Mutating a minibinder against a carboxymuconolactone decarboxylase family protein

The target, from Burkholderiaceae, possibly one domain of the full protein: MRPRLAPRDRSLVTVSALVANGQVGQIPYHLNRAMDNGLTRDDASEVLTQLAFYAGWPNVFSAMPAFKDVFAKRS

The starting binder, 73 residues long: MSEEIEEALKIARLIKVYLNNPGIPKEEIRELALALFESAERVYKEVFPDLISYEEFQRQFREAYRILLRKLQ

Co-folded model of the target and the binder:
Amino acid sequence: MRPRLAPRDRSLVTVSALVANGQVGQIPYHLNRAMDNGLTRDDASEVLTQLAFYAGWPNVFSAMPAFKDVFAKRS
Amino acid sequence: MSEEIEEALKIARLIKVYLNNPGIPKEEIRELALALFESAERVYKEVFPDLISYEEFQRQFREAYRILLRKLQ
């Protein structure tokens, strides 16, 4: 049986929910999974842009340091 | 490409500047936040004029700005 949602897309949905709920502590694990499955740095920046308009700027800015840390460690 | 798409791409590029700069100085964060505010304001006025009030957008952005600066003290 094949999955209905690709692993990248599934991880992206999870990260987006964590950002929208302010659950910053869980972001590093799921963002790393998303990036391991093909989510690019450009993709991540666009995801945060989209979420800022719909989940609110405070939630996105709270998440941005966690994204930055993941980016730095993956260099 | 439409102006709305261009402003959204500019916002994404500005966020990317922050994400790729682990040592970003406070002065650059302020400049980045002002550029983000200007681009977001244009999107709200042209693409989503009724999404939230201008006062609510300002309130959200002011709070977000304090959060970002507090994390970098």
């Amino acid at each position: 049986m094949r999955p209905r949602l690709a692993p990248r897309d599934r991880s992206l949905v999870t990260v987006s929910a964590l950002v929208a709920n302010g659950q910053v502590g869980q972001i590093p694990y799921h963002l790393n999974r998303a990036m391991d499955n093909g989510l690019t740095r450009d993709d991540a920046s666009e995801v945060l842009t989209q979420l800022a308009f719909y989940a609110g700027w405070p939630n996105v800015f709270s998440a941005m340091p966690a994204f930055k840390d993941v980016f730095a460690k993956r260099s | 490409m439409s102006e709305e798409i261009e402003e959204a791409l500019k916002i994404a590029r500005l966020i990317k500047v922050y994400l790729n700069n682990p040592g970003i100085p406070k002065e650059e964060i302020r400049e980045l936040a002002l550029a983000l505010f200007e681009s977001a304001e244009r999107v709200y006025k042209e693409v989503f004029p009724d999404l939230i009030s201008y006062e609510e957008f300002q309130r959200q952005f002011r709070e977000a700005y304090r959060i970002l600066l507090r994390k970098l003290q």

The site is almost entirely helical. Target F53, W57, P58, F61 and M64 offer a nonpolar surface, while R41, D42 and K68 supply charges. The binder's first helix lies against target S45, L48, T49 and M64, and its second and third helices meet the aromatic rings. Nothing here has been made or assayed: all structures and binding effects are computed predictions.

Each round mutates the incumbent, the best design so far. Mutations always refer to the binder.

1. Q: Binder F48, in a loop, only grazes target Y54. What does the larger ring of F48W do?

A: It underperforms badly in silico, and the starting design stays. The variant has no reliable bound pose. Tryptophan may be too bulky for this loop, though there are no contacts to confirm that.

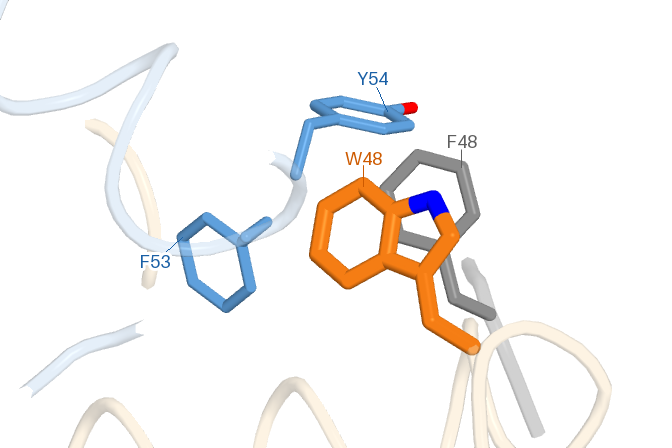
F48W beside target F53 and Y54, with the old side chain gray, the new one orange and target residues blue. Here and below, any dashes link polar atoms that lie close in one sampled model; the discussion ignores those that don't recur across predictions.

2. Q: Binder Y18, in helix 1, rests on target M64 and K68, and binder L68, in helix 3, on target F61. How does Y18R/L68F fare?

A: The pair underperforms by a wide margin in silico and is dropped. No dependable pose emerges. Arginine could be repelled by target K68, or phenylalanine could crowd target F61, but the two effects cannot be separated.

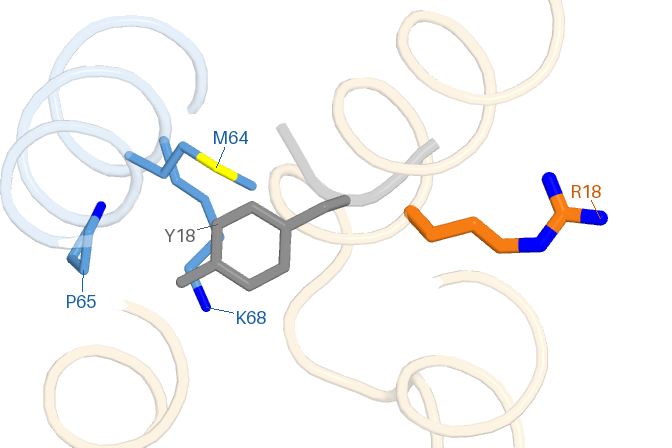
Y18R near target M64, P65 and K68, with the variant laid onto the earlier design's pose.

3. Q: Binder loop residue I24 brushes target K68. Binder Q60, in helix 3, hydrogen-bonds to the backbone of target W57 and lies against P58. What follows from I24L/Q60A?

A: In silico it underperforms severely, so neither mutation is kept. L24 makes no lasting contact, and A60 still meets target P58 but cannot form the hydrogen bond. That loss may matter, as may the altered loop.

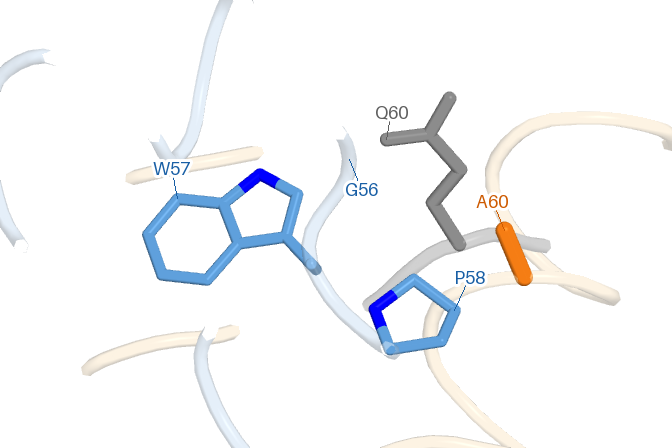
Q60A with target G56, W57 and P58.

4. Q: Binder P22, in the same loop, also skims target K68. What if it changes along with Q60, the contact for target W57 and P58, in P22Y/Q60W?

A: This variant also underperforms heavily in silico and is discarded. It cannot be placed on the target with confidence. Removing proline may loosen the loop, and tryptophan may not fit where glutamine did.

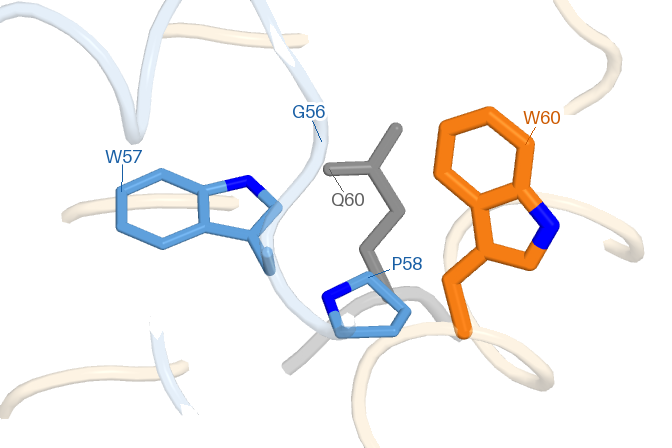
Q60W with target G56, W57 and P58.

5. Q: Y18F removes just a hydroxyl from the binder ring that lies on target M64 and K68. Does that matter?

A: Yes, it underperforms in silico, and tyrosine stays. F18 holds on to target M64 but loses K68. Binder K16 gains a contact with target S45, and binder N21 a backbone hydrogen bond to target K68, without making up the difference. A ring with a polar tip probably suits this boundary between a methionine and a lysine.

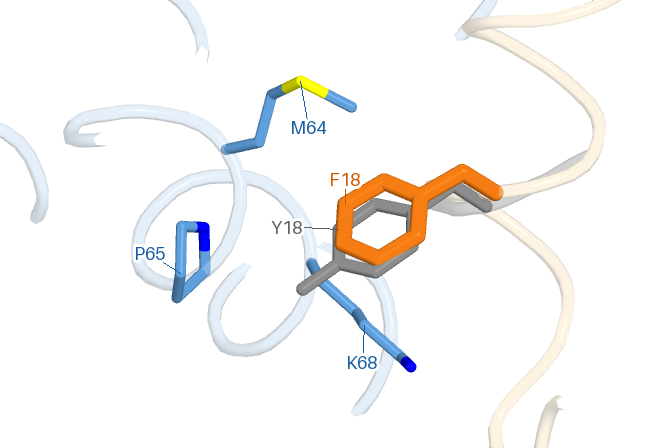
Y18F with target M64, P65 and K68.

6. Q: Binder L36, in helix 2, sits against target F61. What comes of moving its branch point with L36I?

A: L36I outperforms the starting design in silico and becomes the incumbent. I36 reaches both target W57 and F61. Binder Y18 picks up target P65, while binder I15 loses target T49 and binder K71 loses P65. Isoleucine's shape seems to fit the two rings better, with no change in size or polarity.

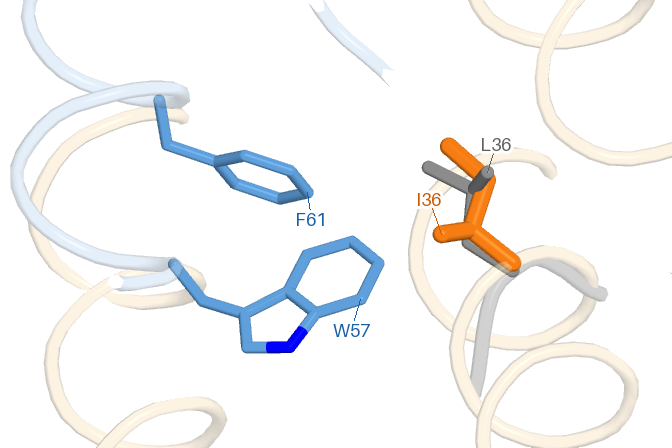
L36I with target W57 and F61.

7. Q: Binder K71, near the end of helix 3, now has no stable contact with the target. What does shortening it with K71A do?

A: The variant ties with the incumbent in silico, and lysine is retained. A71 settles against target P65, but this small contact at the edge apparently adds little.

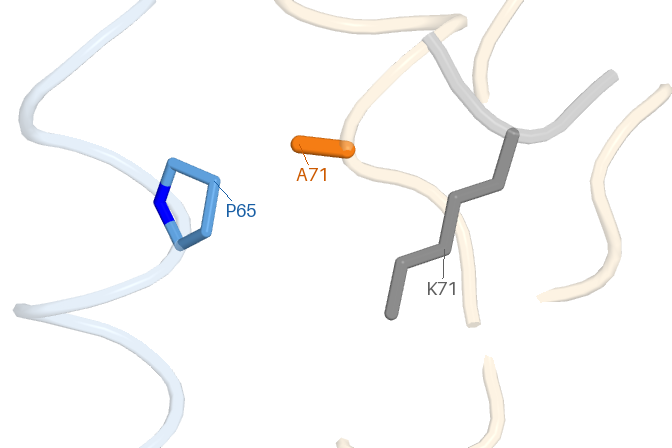
K71A near target P65, with the old binder laid onto the new pose.

8. Q: Binder A64, in helix 3, nestles against target W57, P58 and F61. What happens when A64G takes away its methyl group?

A: It outperforms the incumbent in silico and is carried forward with L36I. G64 only skims those three residues. Binder K71 regains target P65, but binder Y18 loses P65, binder I36 loses target F61, and binder Y44 loses target F53. These contacts do not explain the gain, and glycine usually destabilizes a helix. One possibility is that the extra room lets helix 3 seat more comfortably.

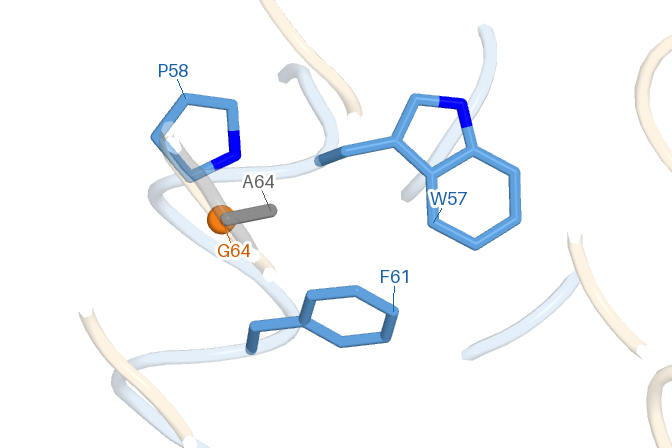
A64G with target W57, P58 and F61.

9. Q: Binder I5, early in helix 1, has no regular partner on the target. Does the positive charge of I5R register?

A: Performance in silico is essentially unchanged, and the incumbent stands. R5 finds no partner either, presumably because it lies too far from the site.

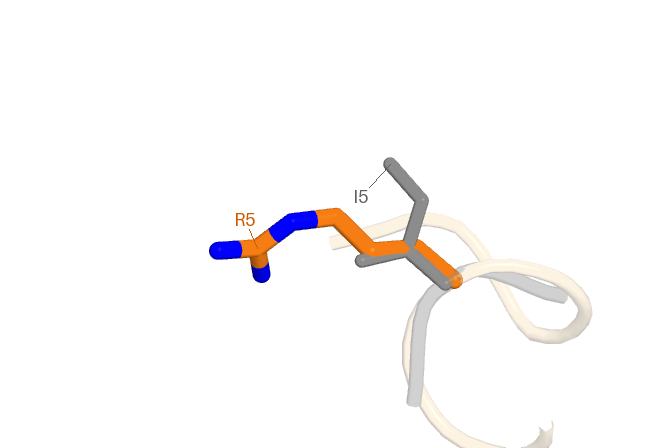
I5R, with no target residue near enough to draw.

10. Q: Binder N20, at the end of helix 1, hydrogen-bonds to target R41. How does the negative charge of N20D compare?

A: It draws level in silico and is not adopted. D20 forms a salt bridge with target R41, and binder K16 also comes to lie against that arginine. The cost of pulling water away from the charges may offset their attraction.

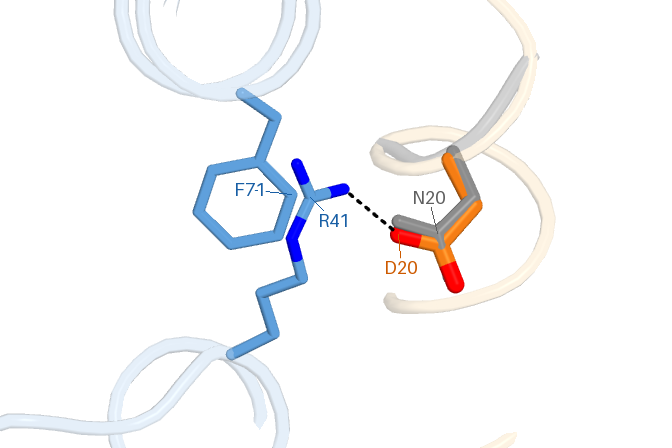
N20D with target R41 and F71.

11. Q: Neither binder V47, in helix 2, nor binder L72, in helix 3, is in steady touch with the target. What is the effect of making both polar with V47E/L72N?

A: The pair outperforms the incumbent in silico, and both mutations join L36I and A64G. E47 remains out of contact, and N72 just brushes target K68, which hardly accounts for the result. Polar side chains may suit these positions better if they face water, but neither mutation can be credited alone.

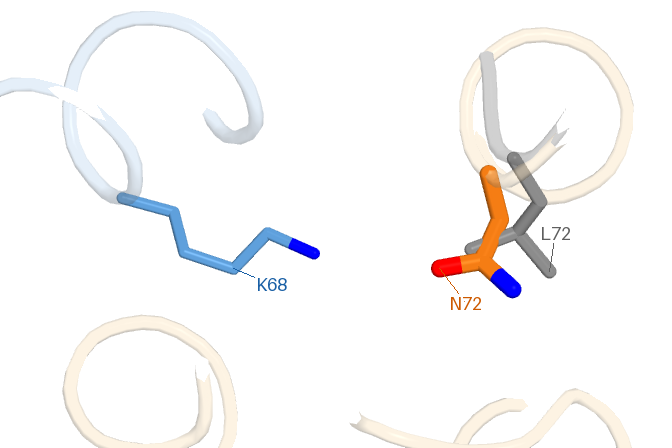
L72N near target K68.

12. Q: Binder E27, in helix 2, makes no persistent contact with the target. What does E27D, one carbon shorter, change?

A: It neither outperforms nor underperforms in silico, so glutamate remains. D27 keeps the charge and is likewise clear of the target, which probably explains the tie.

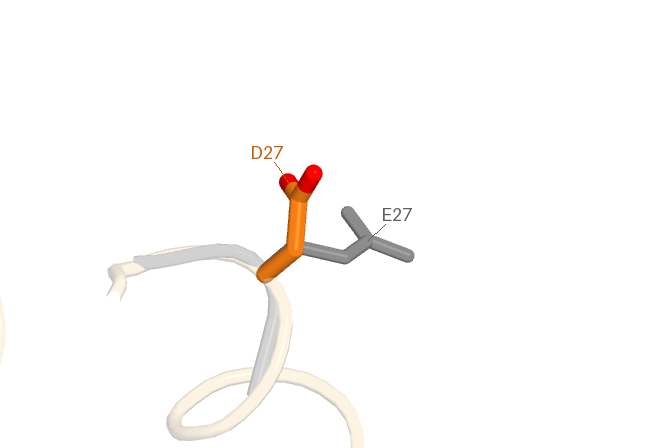
E27D, with no target residue close enough to show.

13. Q: Binder E41, in helix 2, stays off the target, while binder loop residue L51 lightly touches target F53. How does E41K/L51R do?

A: It underperforms in silico and is set aside. K41 contacts nothing on the target, and R51 grazes target Y54. Binder Y44 recovers target F53, but binder F48, which by now lies against target F53 and Y54, loses both. Disturbing that aromatic packing is a plausible cost, though either mutation could be responsible.

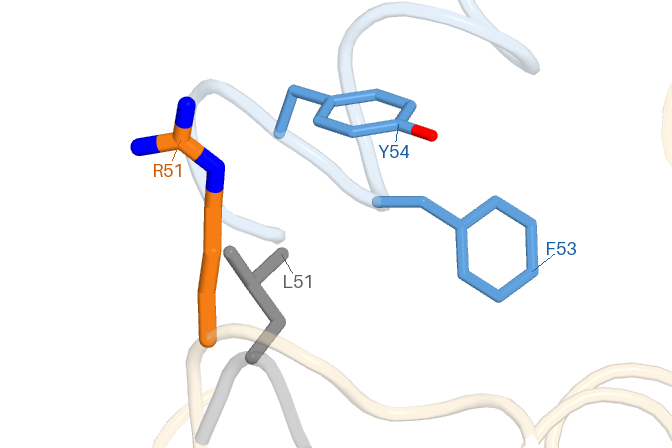
L51R, from E41K/L51R, with target F53 and Y54.

14. Q: Binder V17, in helix 1, has no steady hold on the target, and binder L51 skims target F53. What about V17R/L51R?

A: Again the variant underperforms in silico, leaving the incumbent in place. R17 finds no partner, and R51 only brushes target F53 and Y54. Since both pairs share L51R, a charge in this loop beside the rings is the natural suspect, but it is never tried alone.

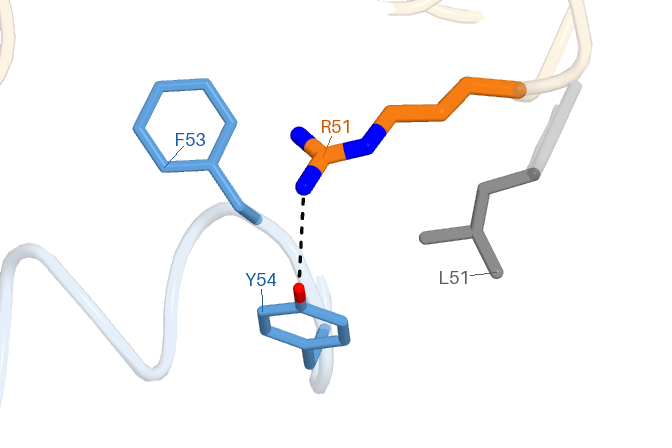
L51R, from V17R/L51R, with target F53 and Y54.

15. Q: Binder S39, in helix 2, forms no lasting contact with the target. Does removing its hydroxyl with S39A make a difference?

A: The two designs perform about equally in silico, and serine stays. A39 does not engage the target either. Alanine generally favors helices, but no benefit shows here.

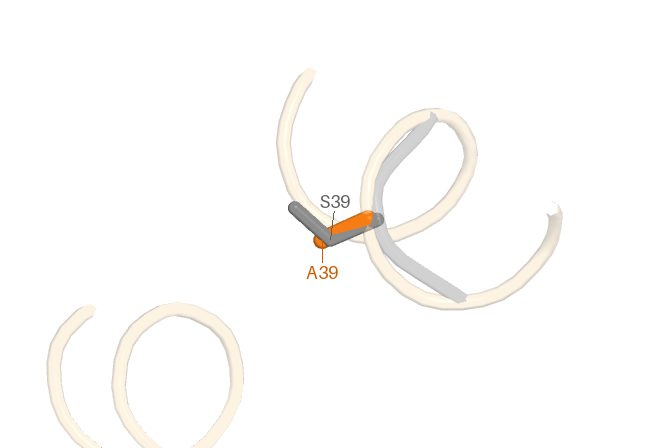
S39A, with no target residue within drawing range.

16. Q: In helix 3, binder F57 presses on target W57, and binder Q60 now simply rests on target P58. What does F57P/Q60R do?

A: It underperforms sharply in silico and is rejected. P57 loses the tryptophan, while R60 still meets target P58. Binder L19 gains target S45, but binder K16 stops packing against target D42, and binder K71 loses a hydrogen bond to the backbone of target S62. Proline removes a ring and can distort a helix, which could explain such distant changes, although arginine may contribute.

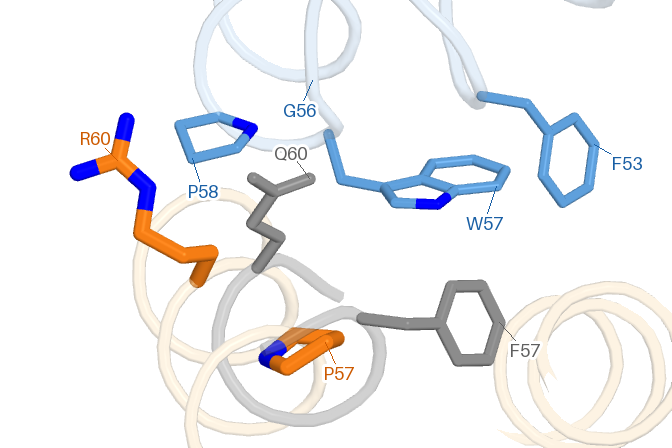
F57P/Q60R with target F53, G56, W57 and P58.

17. Q: Binder N20 still hydrogen-bonds to target R41. How does N20D fare now that V47E/L72N is present?

A: Once more it matches the incumbent in silico and is not kept. The salt bridge to target R41 returns, as does binder K16's contact with that residue. Either a neutral or an acidic partner appears to satisfy this arginine.

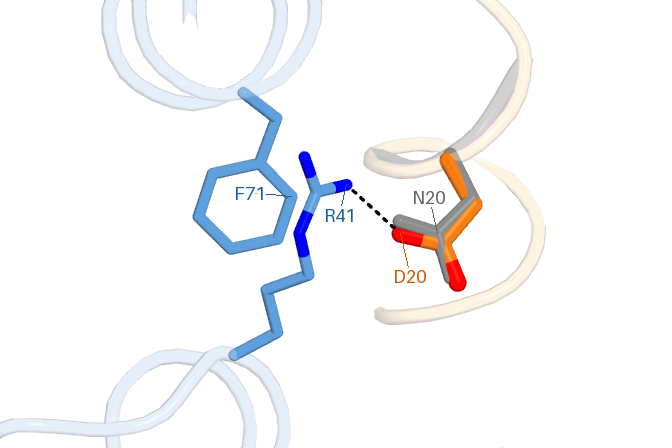
N20D in the V47E/L72N background, with target R41 and F71.

The best design overall is L36I/V47E/A64G/L72N, which far outperforms the starting binder in silico and has a confidently predicted interface.

Its sequence: MSEEIEEALKIARLIKVYLNNPGIPKEEIRELALAIFESAERVYKEEFPDLISYEEFQRQFREGYRILLRKNQ

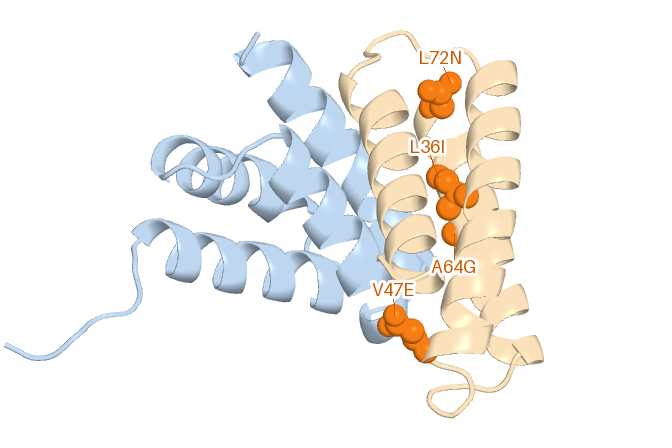
The whole final complex, with the target pale blue, the binder pale orange and side chains that differ from the start as orange spheres.

What does this target want from a binder? The predictions favor a closely fitted nonpolar face. Binder I36, A40, F57 and F61 surround target W57, and binder I11, A40, V43 and F48 cover target F53. Binder I15 and L19 meet target M64, with L19 extending to target F67 and F71, while binder I67 and L68 lie over the stretch from target P58 to P65. Many of these positions are never varied, so their importance is inferred from the models. Where single mutations test the fit, the binder does better with isoleucine at 36, glycine at 64 and tyrosine at 18.

Around that face, the models pair binder K16 with target D42, accept asparagine or aspartate at binder 20 opposite target R41, and favor polar residues at binder 47 and 72, taken together. They argue against tryptophan at binder 48 and, less certainly because the mutations come in pairs, against arginine at 18 or 51, proline at 57 and replacing Q60. An added contact or salt bridge does not by itself improve predicted binding.